# Editing a nanobody against a predicted Oscillospiraceae endonuclease

A proline lies near the end of the target chain, on a strand just past a pair of isoleucines. It belongs to a mostly hydrophobic site, bordered by charged residues, on a predicted endonuclease from unclassified Oscillospiraceae (possibly one domain of the protein). All structures and binding effects here are computed, not measured.

Target: MTDKRRTGNIAEQAVVDAMTSKGFQLITRNYNVHNVGEIDIAMRKGDTVYIIEVKSRLSGNPYQSSCEAVLGSKRRKVINTTKYLLRHYGLEEYDVIFLAGCVTHNKSGLVQKIEIIPFE

Starting nanobody: QVQLVEYGGGSVQAGGYLRLSCVASGSTFSKYSMGWYRQAPGKERELVASITPFGFTYYADSVKGRFTISRDNAKNTVYLQMNSLKPEDTAVYYCAARRYSLLGRYYWGQGTQVTVSS

The two are predicted to dock like this:
């Protein structure tokens, strides 16, 4: 397992754990639709589905940019993949929120901070 | 449909504070993500802060640590507490609401002026 893949798996699990501790329920992770797109984490609470993109960054860099959640050019792919996910799990009647899970870790991969912010 | 009215704007000296409120009427406020935007003369409107129905928040770098967004679903109100105000915070501040669809339209208030003098 490459360092990037191992770091990404740790970051995703950290986000799932943080959200679960707040009462969110996991729907799925790493949901992929061939030739459409992928979703890192999908969770639910109440009648709302939360689609979460995980972003990793290294601690200790004062000039590192803020964690921001901008869909930009991938907006259509994210929307389309989400539609497949909702149909797959029978959740088409639910509202959808898009979040970024911003994980700050040190060089050894230890998670230092998790920020959950909404996409604009 | 949702209608939004902002309150609390005004003039203060640098270092001062203001609290903006935005009261929503119409449909179910608790399902909307709420935001505060601002627009200074000659500049583009920028997102200042936002909050989801379950309390996840975002802040622009220029206001982190100084501004706090909060919501009270029982009162259909979103707040922006603005501390340590600077002249560059001078702008018209707009309340915005968006239901969770990425295809959904923003609903906007008419704005409230905030002026910070040096």
């Amino acid at each position: 397992m490459t360092d990037k893949r191992r770091t990404g798996n740790i970051a995703e699990q950290a986000v799932v754990d943080a959200m679960t501790s707040k009462g969110f329920q996991l729907i799925t992770r790493n949901y992929n639709v061939h030739n459409v797109g992928e979703i890192d984490i999908a969770m639910r609470k109440g009648d709302t589905v939360y689609i979460i993109e995980v972003k990793s960054r290294l601690s200790g860099n004062p000039y590192q940019s803020s964690c921001e959640a901008v869909l930009g050019s991938k907006r259509r792919k994210v929307i389309n993949t989400t539609k497949y996910l909702l149909r797959h799990y029978g959740l088409e009647e639910y509202d959808v929120i898009f979040l970024a899970g911003c994980v700050t870790h040190n060089k050894s991969g230890l998670v230092q901070k998790i920020e959950i912010i909404p996409f604009e | 449909q949702v209608q939004l009215v902002e309150y609390g704007g005004g003039s203060v000296q640098a270092g001062g504070y203001l609290r903006l409120s935005c009261v929503a009427s119409g449909s179910t406020f608790s399902k909307y993500s709420m935001g505060w935007y601002r627009q200074a003369p000659g500049k583009e409107r920028e997102l200042v802060a936002s909050i989801t129905p379950f309390g996840f928040t975002y802040y622009a770098d220029s206001v982190k640590g100084r501004f706090t967004i909060s919501r009270d679903n029982a009162k259909n109100t979103v707040y922006l507490q603005m501390n340590s105000l600077k002249p560059e915070d001078t702008a018209v501040y707009y309340c915005a609401a968006r239901r969770y669809s990425l295809l959904g339209r923003y609903y906007w208030g008419q704005g409230t002026q905030v002026t910070v003098s040096s």

Numbering is sequential along each chain, not by an antibody scheme. Target residues are marked as such, and all others are the binder's. Initially, CDR2 lies across the hydrophobic surface around that proline, target P118, while CDR1 and CDR3 form salt bridges with target aspartates. Each step edits the current lead, the best design so far, and is compared with it.

## T57I and L102R

T57 in CDR2 grazes target I116, I117 and P118, while L102 in CDR3 brushes target I79 and F98. Predicted affinity is much higher, and both edits are kept. I57 remains peripheral, but R102 forms a salt bridge with target E93. That charge pair plausibly explains the gain, although neither edit is tested alone.

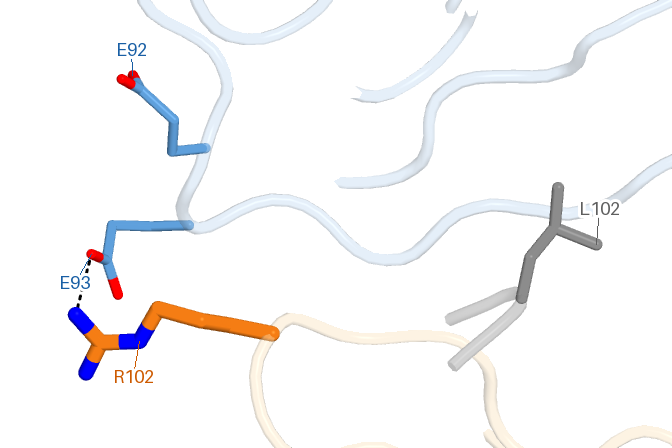
L102R near target E92 and E93, with the old binder laid onto the new pose (old side chain gray, new orange, target blue). In every panel, a dashed line is a polar contact in that particular model; some don't hold up in repeat predictions, and the text doesn't count them.

## S50I and Y106L

S50 in CDR2 only skims target P118 and E120, and Y106 in CDR3 has no steady contact. The calculation favors the pair, which joins the current lead. I50 packs against both target residues, while L106 stays clear of the interface. Added nonpolar contact may be responsible, though T52 and P53 loosen from target I97.

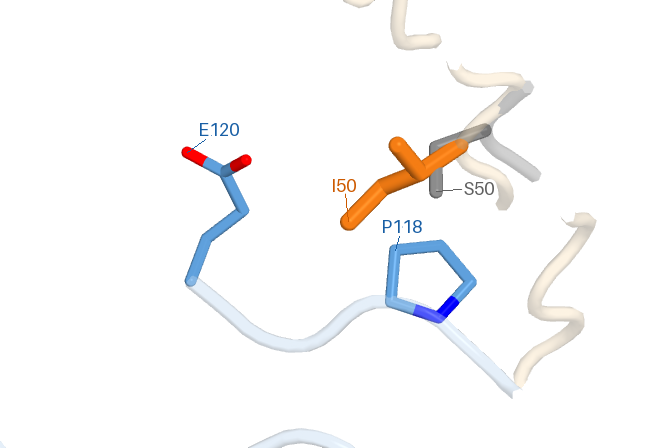
S50I beside target P118 and E120.

## F56T

F56 in CDR2 nestles among target M19, F24, L99 and I116. Threonine is predicted to be very harmful and is dropped. The model no longer places the binder reliably, probably because a small polar side chain cannot fill this hydrophobic pocket.

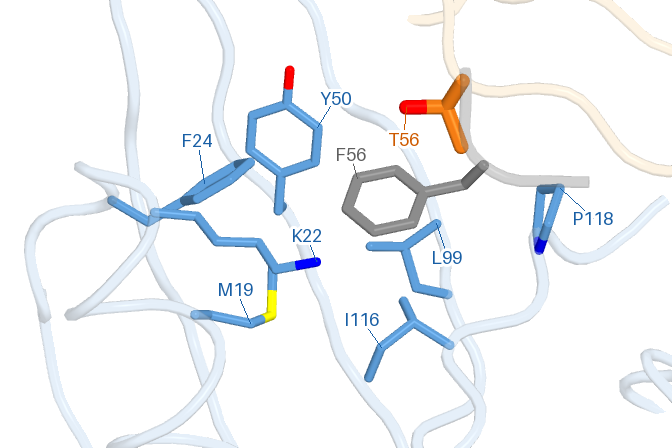
F56T among target M19, F24, L99 and I116.

## P53Y and R98H

P53 in CDR2 lightly touches target I97. R98 in CDR3 forms a salt bridge with target E120, close to the like-charged target R75. The predicted effect is strongly negative, so the current lead stands. No dependable complex emerges. Histidine, shorter and mostly neutral, may forfeit the bridge, or replacing proline may reshape CDR2.

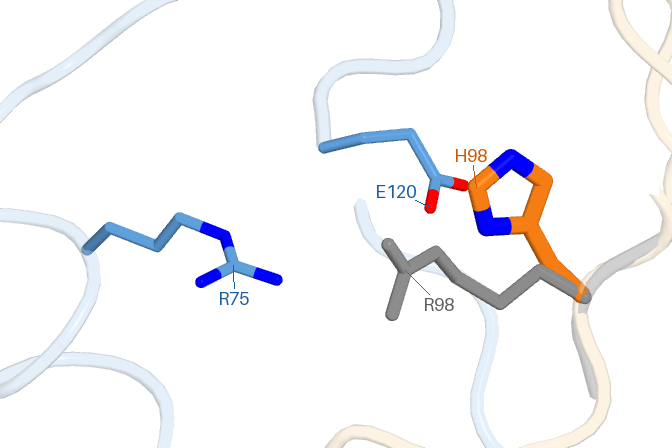
R98H near target R75 and E120, with the variant laid onto the earlier pose.

## F56P and I57E

F56 occupies the pocket by target M19 and F24, and I57 skirts target I117 and P118. Heavily disfavored by the calculation, the pair is discarded. The binding geometry becomes uncertain. Proline removes the aromatic ring and constrains the backbone, while glutamate brings charge to a nonpolar surface; either could hurt.

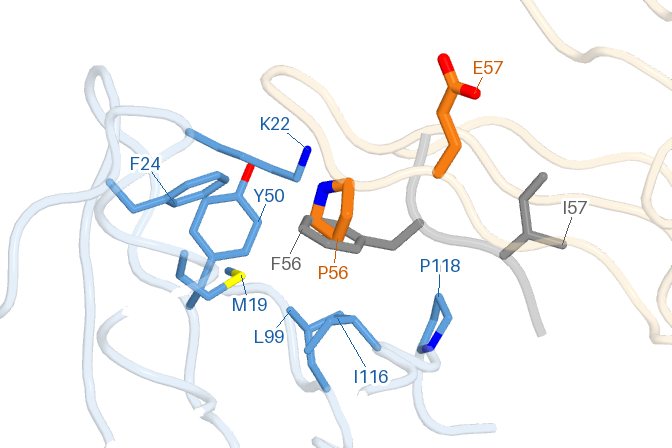
F56P and I57E near target M19, F24, I116 and P118.

## K31R and F56Y

K31 in CDR1 pairs with target D47, and F56 contacts target M19, F24, L99 and I116. Predicted affinity is lower, and neither edit stays. R31 bridges both target D47 and D95, but Y56 loses its packing with target M19 and F24. The pocket may accommodate a hydroxyl poorly, outweighing the added salt bridge.

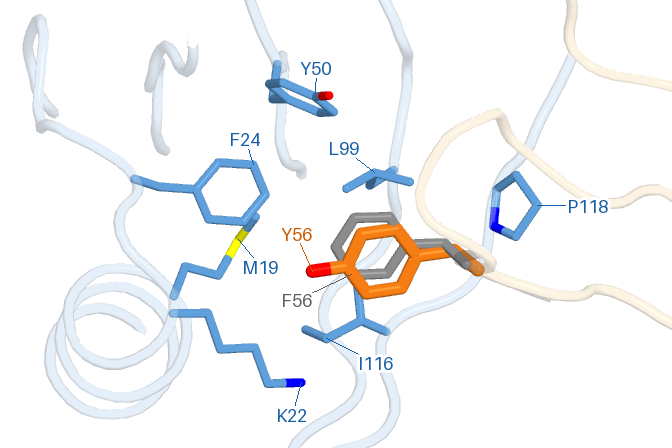
F56Y among target M19, F24, L99 and I116.

## T52L and R99W

T52 in CDR2 rests on target P118, and R99 in CDR3 forms a salt bridge with target D95. Together the edits are predicted to be very harmful and are set aside. The binder has no trustworthy placement. Tryptophan cannot supply the charge, and leucine may crowd CDR2.

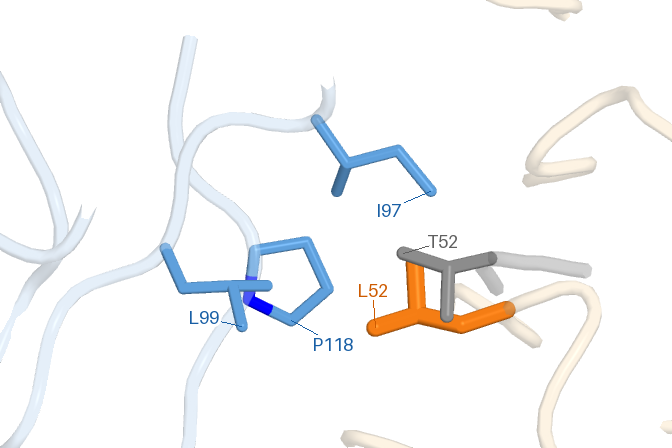
T52L near target I97, L99 and P118.

## S33P

S33 in CDR1 makes glancing contact with target I97 and E120. The calculation strongly disfavors proline, so serine stays. P33 does pack against target I97, but the bridge from R102 to target E93 disappears. Proline may distort the backbone enough to shift the neighboring loops.

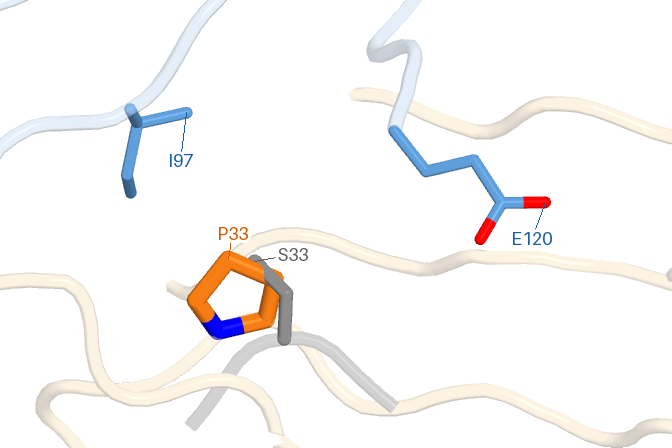
S33P beside target I97 and E120.

## S33M and F56V

S33 sits at the fringe of target I97 and E120, while F56 fills its hydrophobic pocket. Predicted affinity is far lower, leaving the current lead unchanged. The modelled arrangement is unreliable. Valine is probably too small for the pocket, and methionine may add crowding.

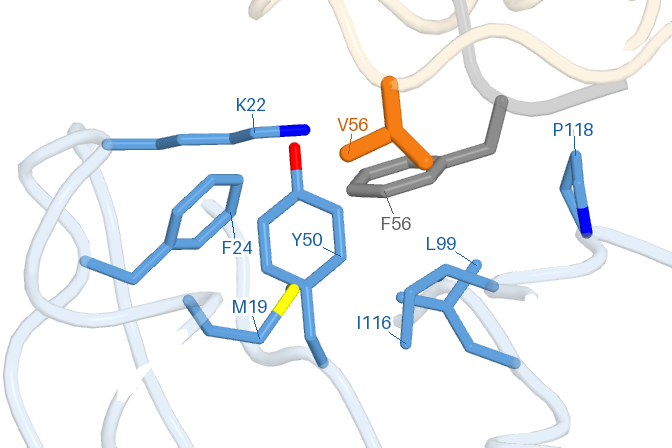
F56V among target M19, F24, L99 and I116.

## Y58F

Y58 in CDR2 lies against target E68, I117 and P118. The edit is predicted to be harmless but brings no clear gain and is not adopted. F58 keeps target I117 and P118 while losing target E68, suggesting that the hydroxyl contributes little.

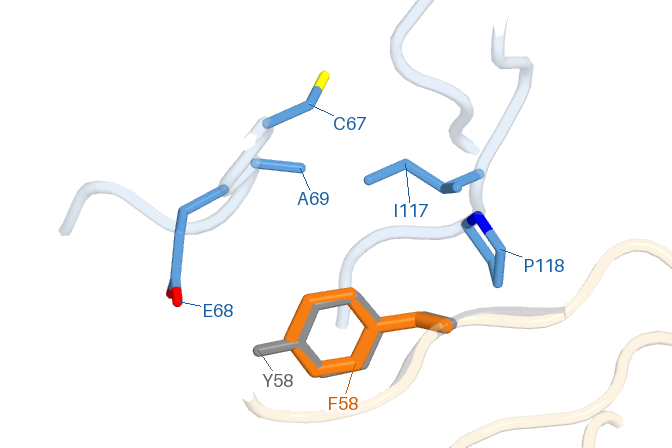
Y58F near target E68, I117 and P118.

## R98H and Y100V

R98 pairs with target E120. Y100 in CDR3 packs against target V96 and F98, hydrogen-bonds to target R75, and makes a backbone-to-backbone hydrogen bond with target V96. The predicted effect is sharply negative, and both edits are abandoned. The model cannot settle on a complex, perhaps because a charge and an aromatic ring vanish together.

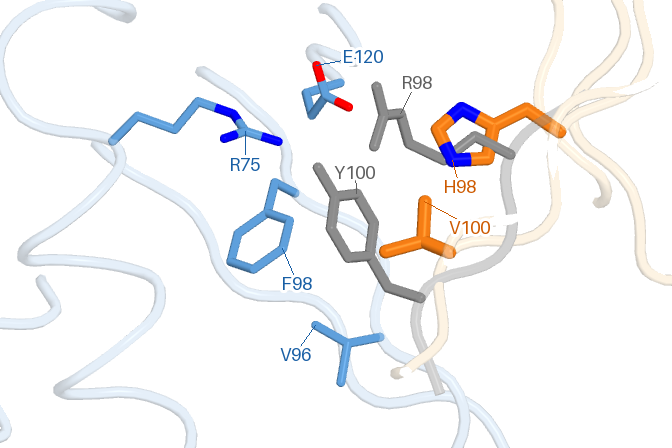
Y100V and R98H near target R75, V96, F98 and E120.

## G104L

G104 in CDR3 has no lasting contact with the target. Leucine is predicted to be helpful and enters the current lead. L104 makes no steady contact either, but T52 and P53 regain target I97, while I50 loosens from target E120. The effect seems indirect, perhaps through a less flexible CDR3.

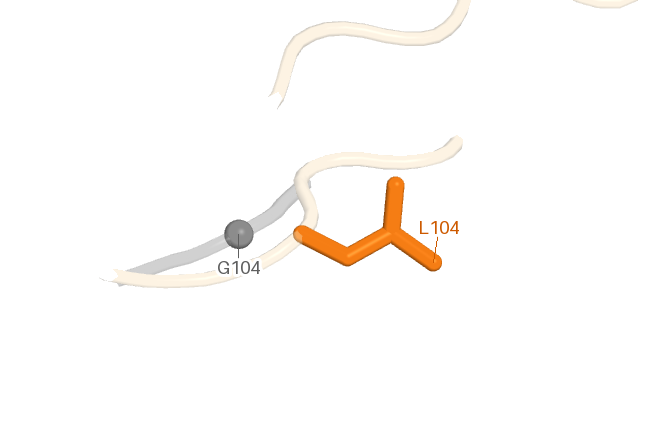
G104L, with no target residue close enough to be drawn.

## T52I and F56V

T52 contacts target I97 and P118, and F56 now touches target Y50 as well as its earlier partners. The pair is strongly disfavored by the calculation and goes no further. I52 preserves the threonine's contacts, but V56 reaches only target I116. An underfilled pocket is the likelier cause.

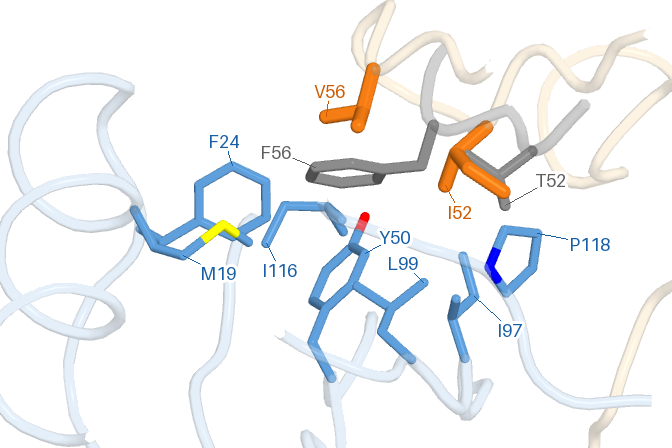
F56V and T52I near target M19, F24, I97, I116 and P118.

## I57F and R99H

I57 brushes target I116, I117 and P118, while R99 pairs with target D95. Predicted affinity is much lower, so the current lead is retained. No convincing docking results. Losing the salt bridge could explain this, though the bulk of F57 may contribute.

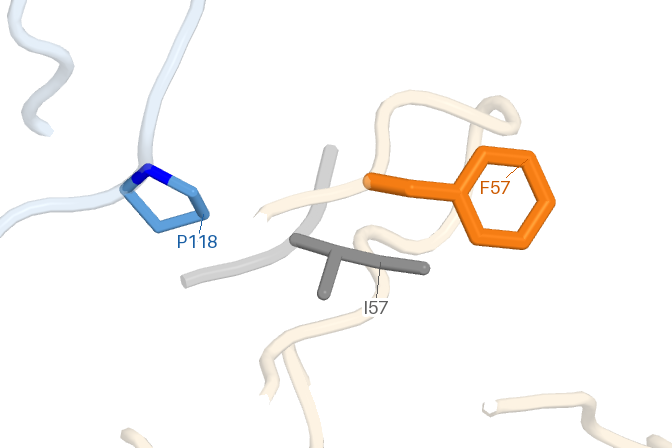
I57F beside target P118.

## R99N and Y100I

R99 engages target D95, and Y100 lies along target V96 and F98. These edits have a large negative predicted effect and are rejected. The binder's position is left in doubt. Asparagine lacks the charge and isoleucine the broad ring, which probably weakens adjacent CDR3 contacts at once.

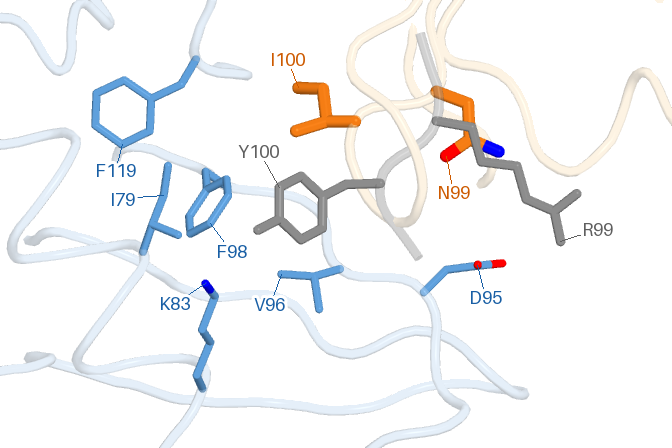
Y100I and R99N near target D95, V96 and F98.

## Y58Q and Y100F

Y58 touches target E68, I117 and P118, and Y100 covers target V96 and F98. Predicted affinity is essentially unchanged, and the current lead stays. Q58 keeps target I117 and P118 and hydrogen-bonds to the latter's backbone. F100 preserves the tyrosine's packing and backbone bond and adds target I79. Both positions appear to tolerate these replacements, although opposing effects could cancel.

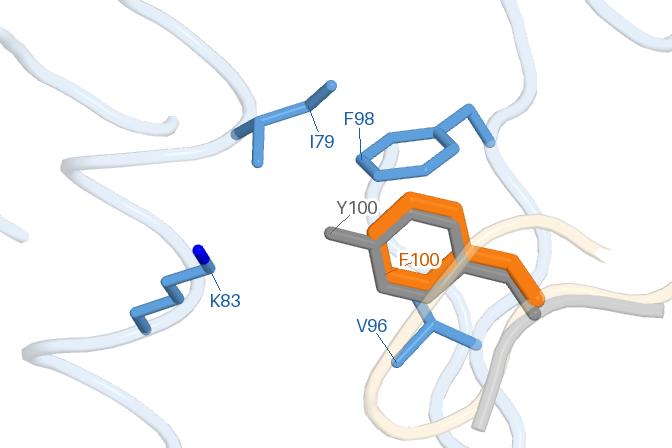
Y100F among target I79, K83, V96 and F98.

## I57M and Y100K

I57 is at the margin of target I116, I117 and P118, while Y100 rests on target V96 and F98. The calculation disfavors this pair by a wide margin, and it is dropped. M57 remains marginal. K100 keeps the backbone bond to target V96 but loses the packing, suggesting that a flexible, charged chain replaces the ring poorly.

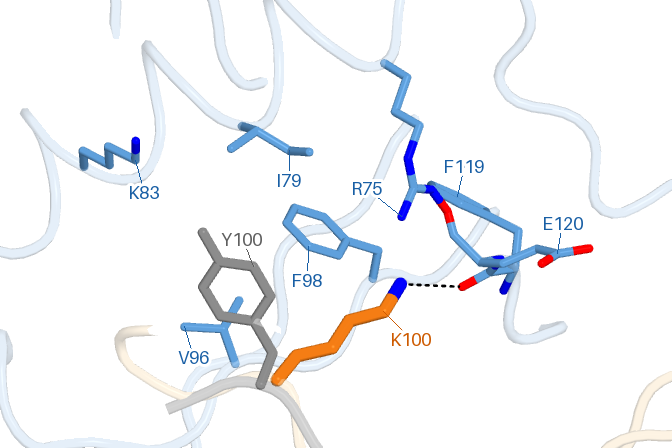
Y100K near target R75, V96 and F98.

## Y100G

Y100 meets target V96 and F98 through its ring and target V96 through its backbone. Glycine is predicted to be very harmful and is not kept. G100 merely grazes target D95 and V96, and R102 loses target E93. This lone edit suggests that the side chain both supplies packing and holds CDR3 in place.

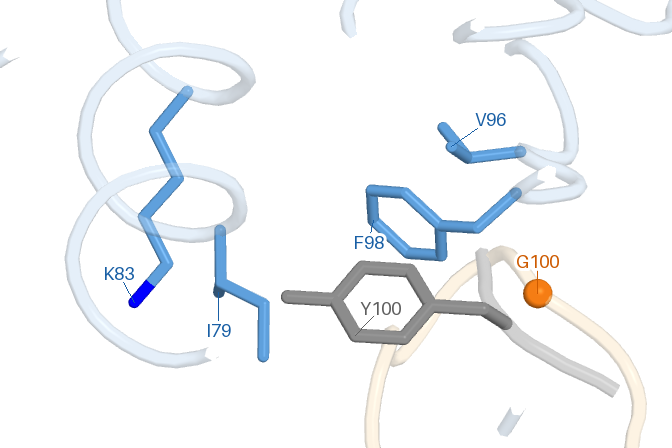
Y100G near target I79, K83, V96 and F98.

## The best design

The best design combines S50I, T57I, L102R, G104L and Y106L. Its predicted affinity is far higher than that of the start, and its interface is modelled with confidence.

Final sequence: QVQLVEYGGGSVQAGGYLRLSCVASGSTFSKYSMGWYRQAPGKERELVAIITPFGFIYYADSVKGRFTISRDNAKNTVYLQMNSLKPEDTAVYYCAARRYSRLLRLYWGQGTQVTVSS

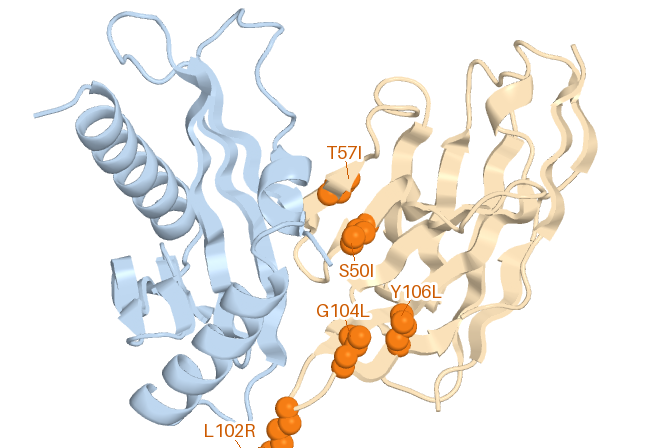
The whole final complex, with the target pale blue, the binder pale orange and side chains that differ from the start as orange spheres.

## What this target wants

The predictions favor aromatic side chains at binder positions 56 and 100. Phenylalanine at 56 fills the pocket of target M19, F24, Y50, L99 and I116; every variant replacing it fares worse, even with tyrosine. At 100, tyrosine or phenylalanine covers target V96 and F98.

Around these, the favored design has arginines at 98, 99 and 102, facing target E120, D95 and E93, although the evidence for each comes from paired edits. Isoleucine suits position 50 beside target P118, leucine at 104 seems to help indirectly, and position 58 accepts tyrosine, phenylalanine or glutamine.

The calculations argue against small, aliphatic or charged replacements for either aromatic residue, against neutralizing R98 or R99, and against proline at 33.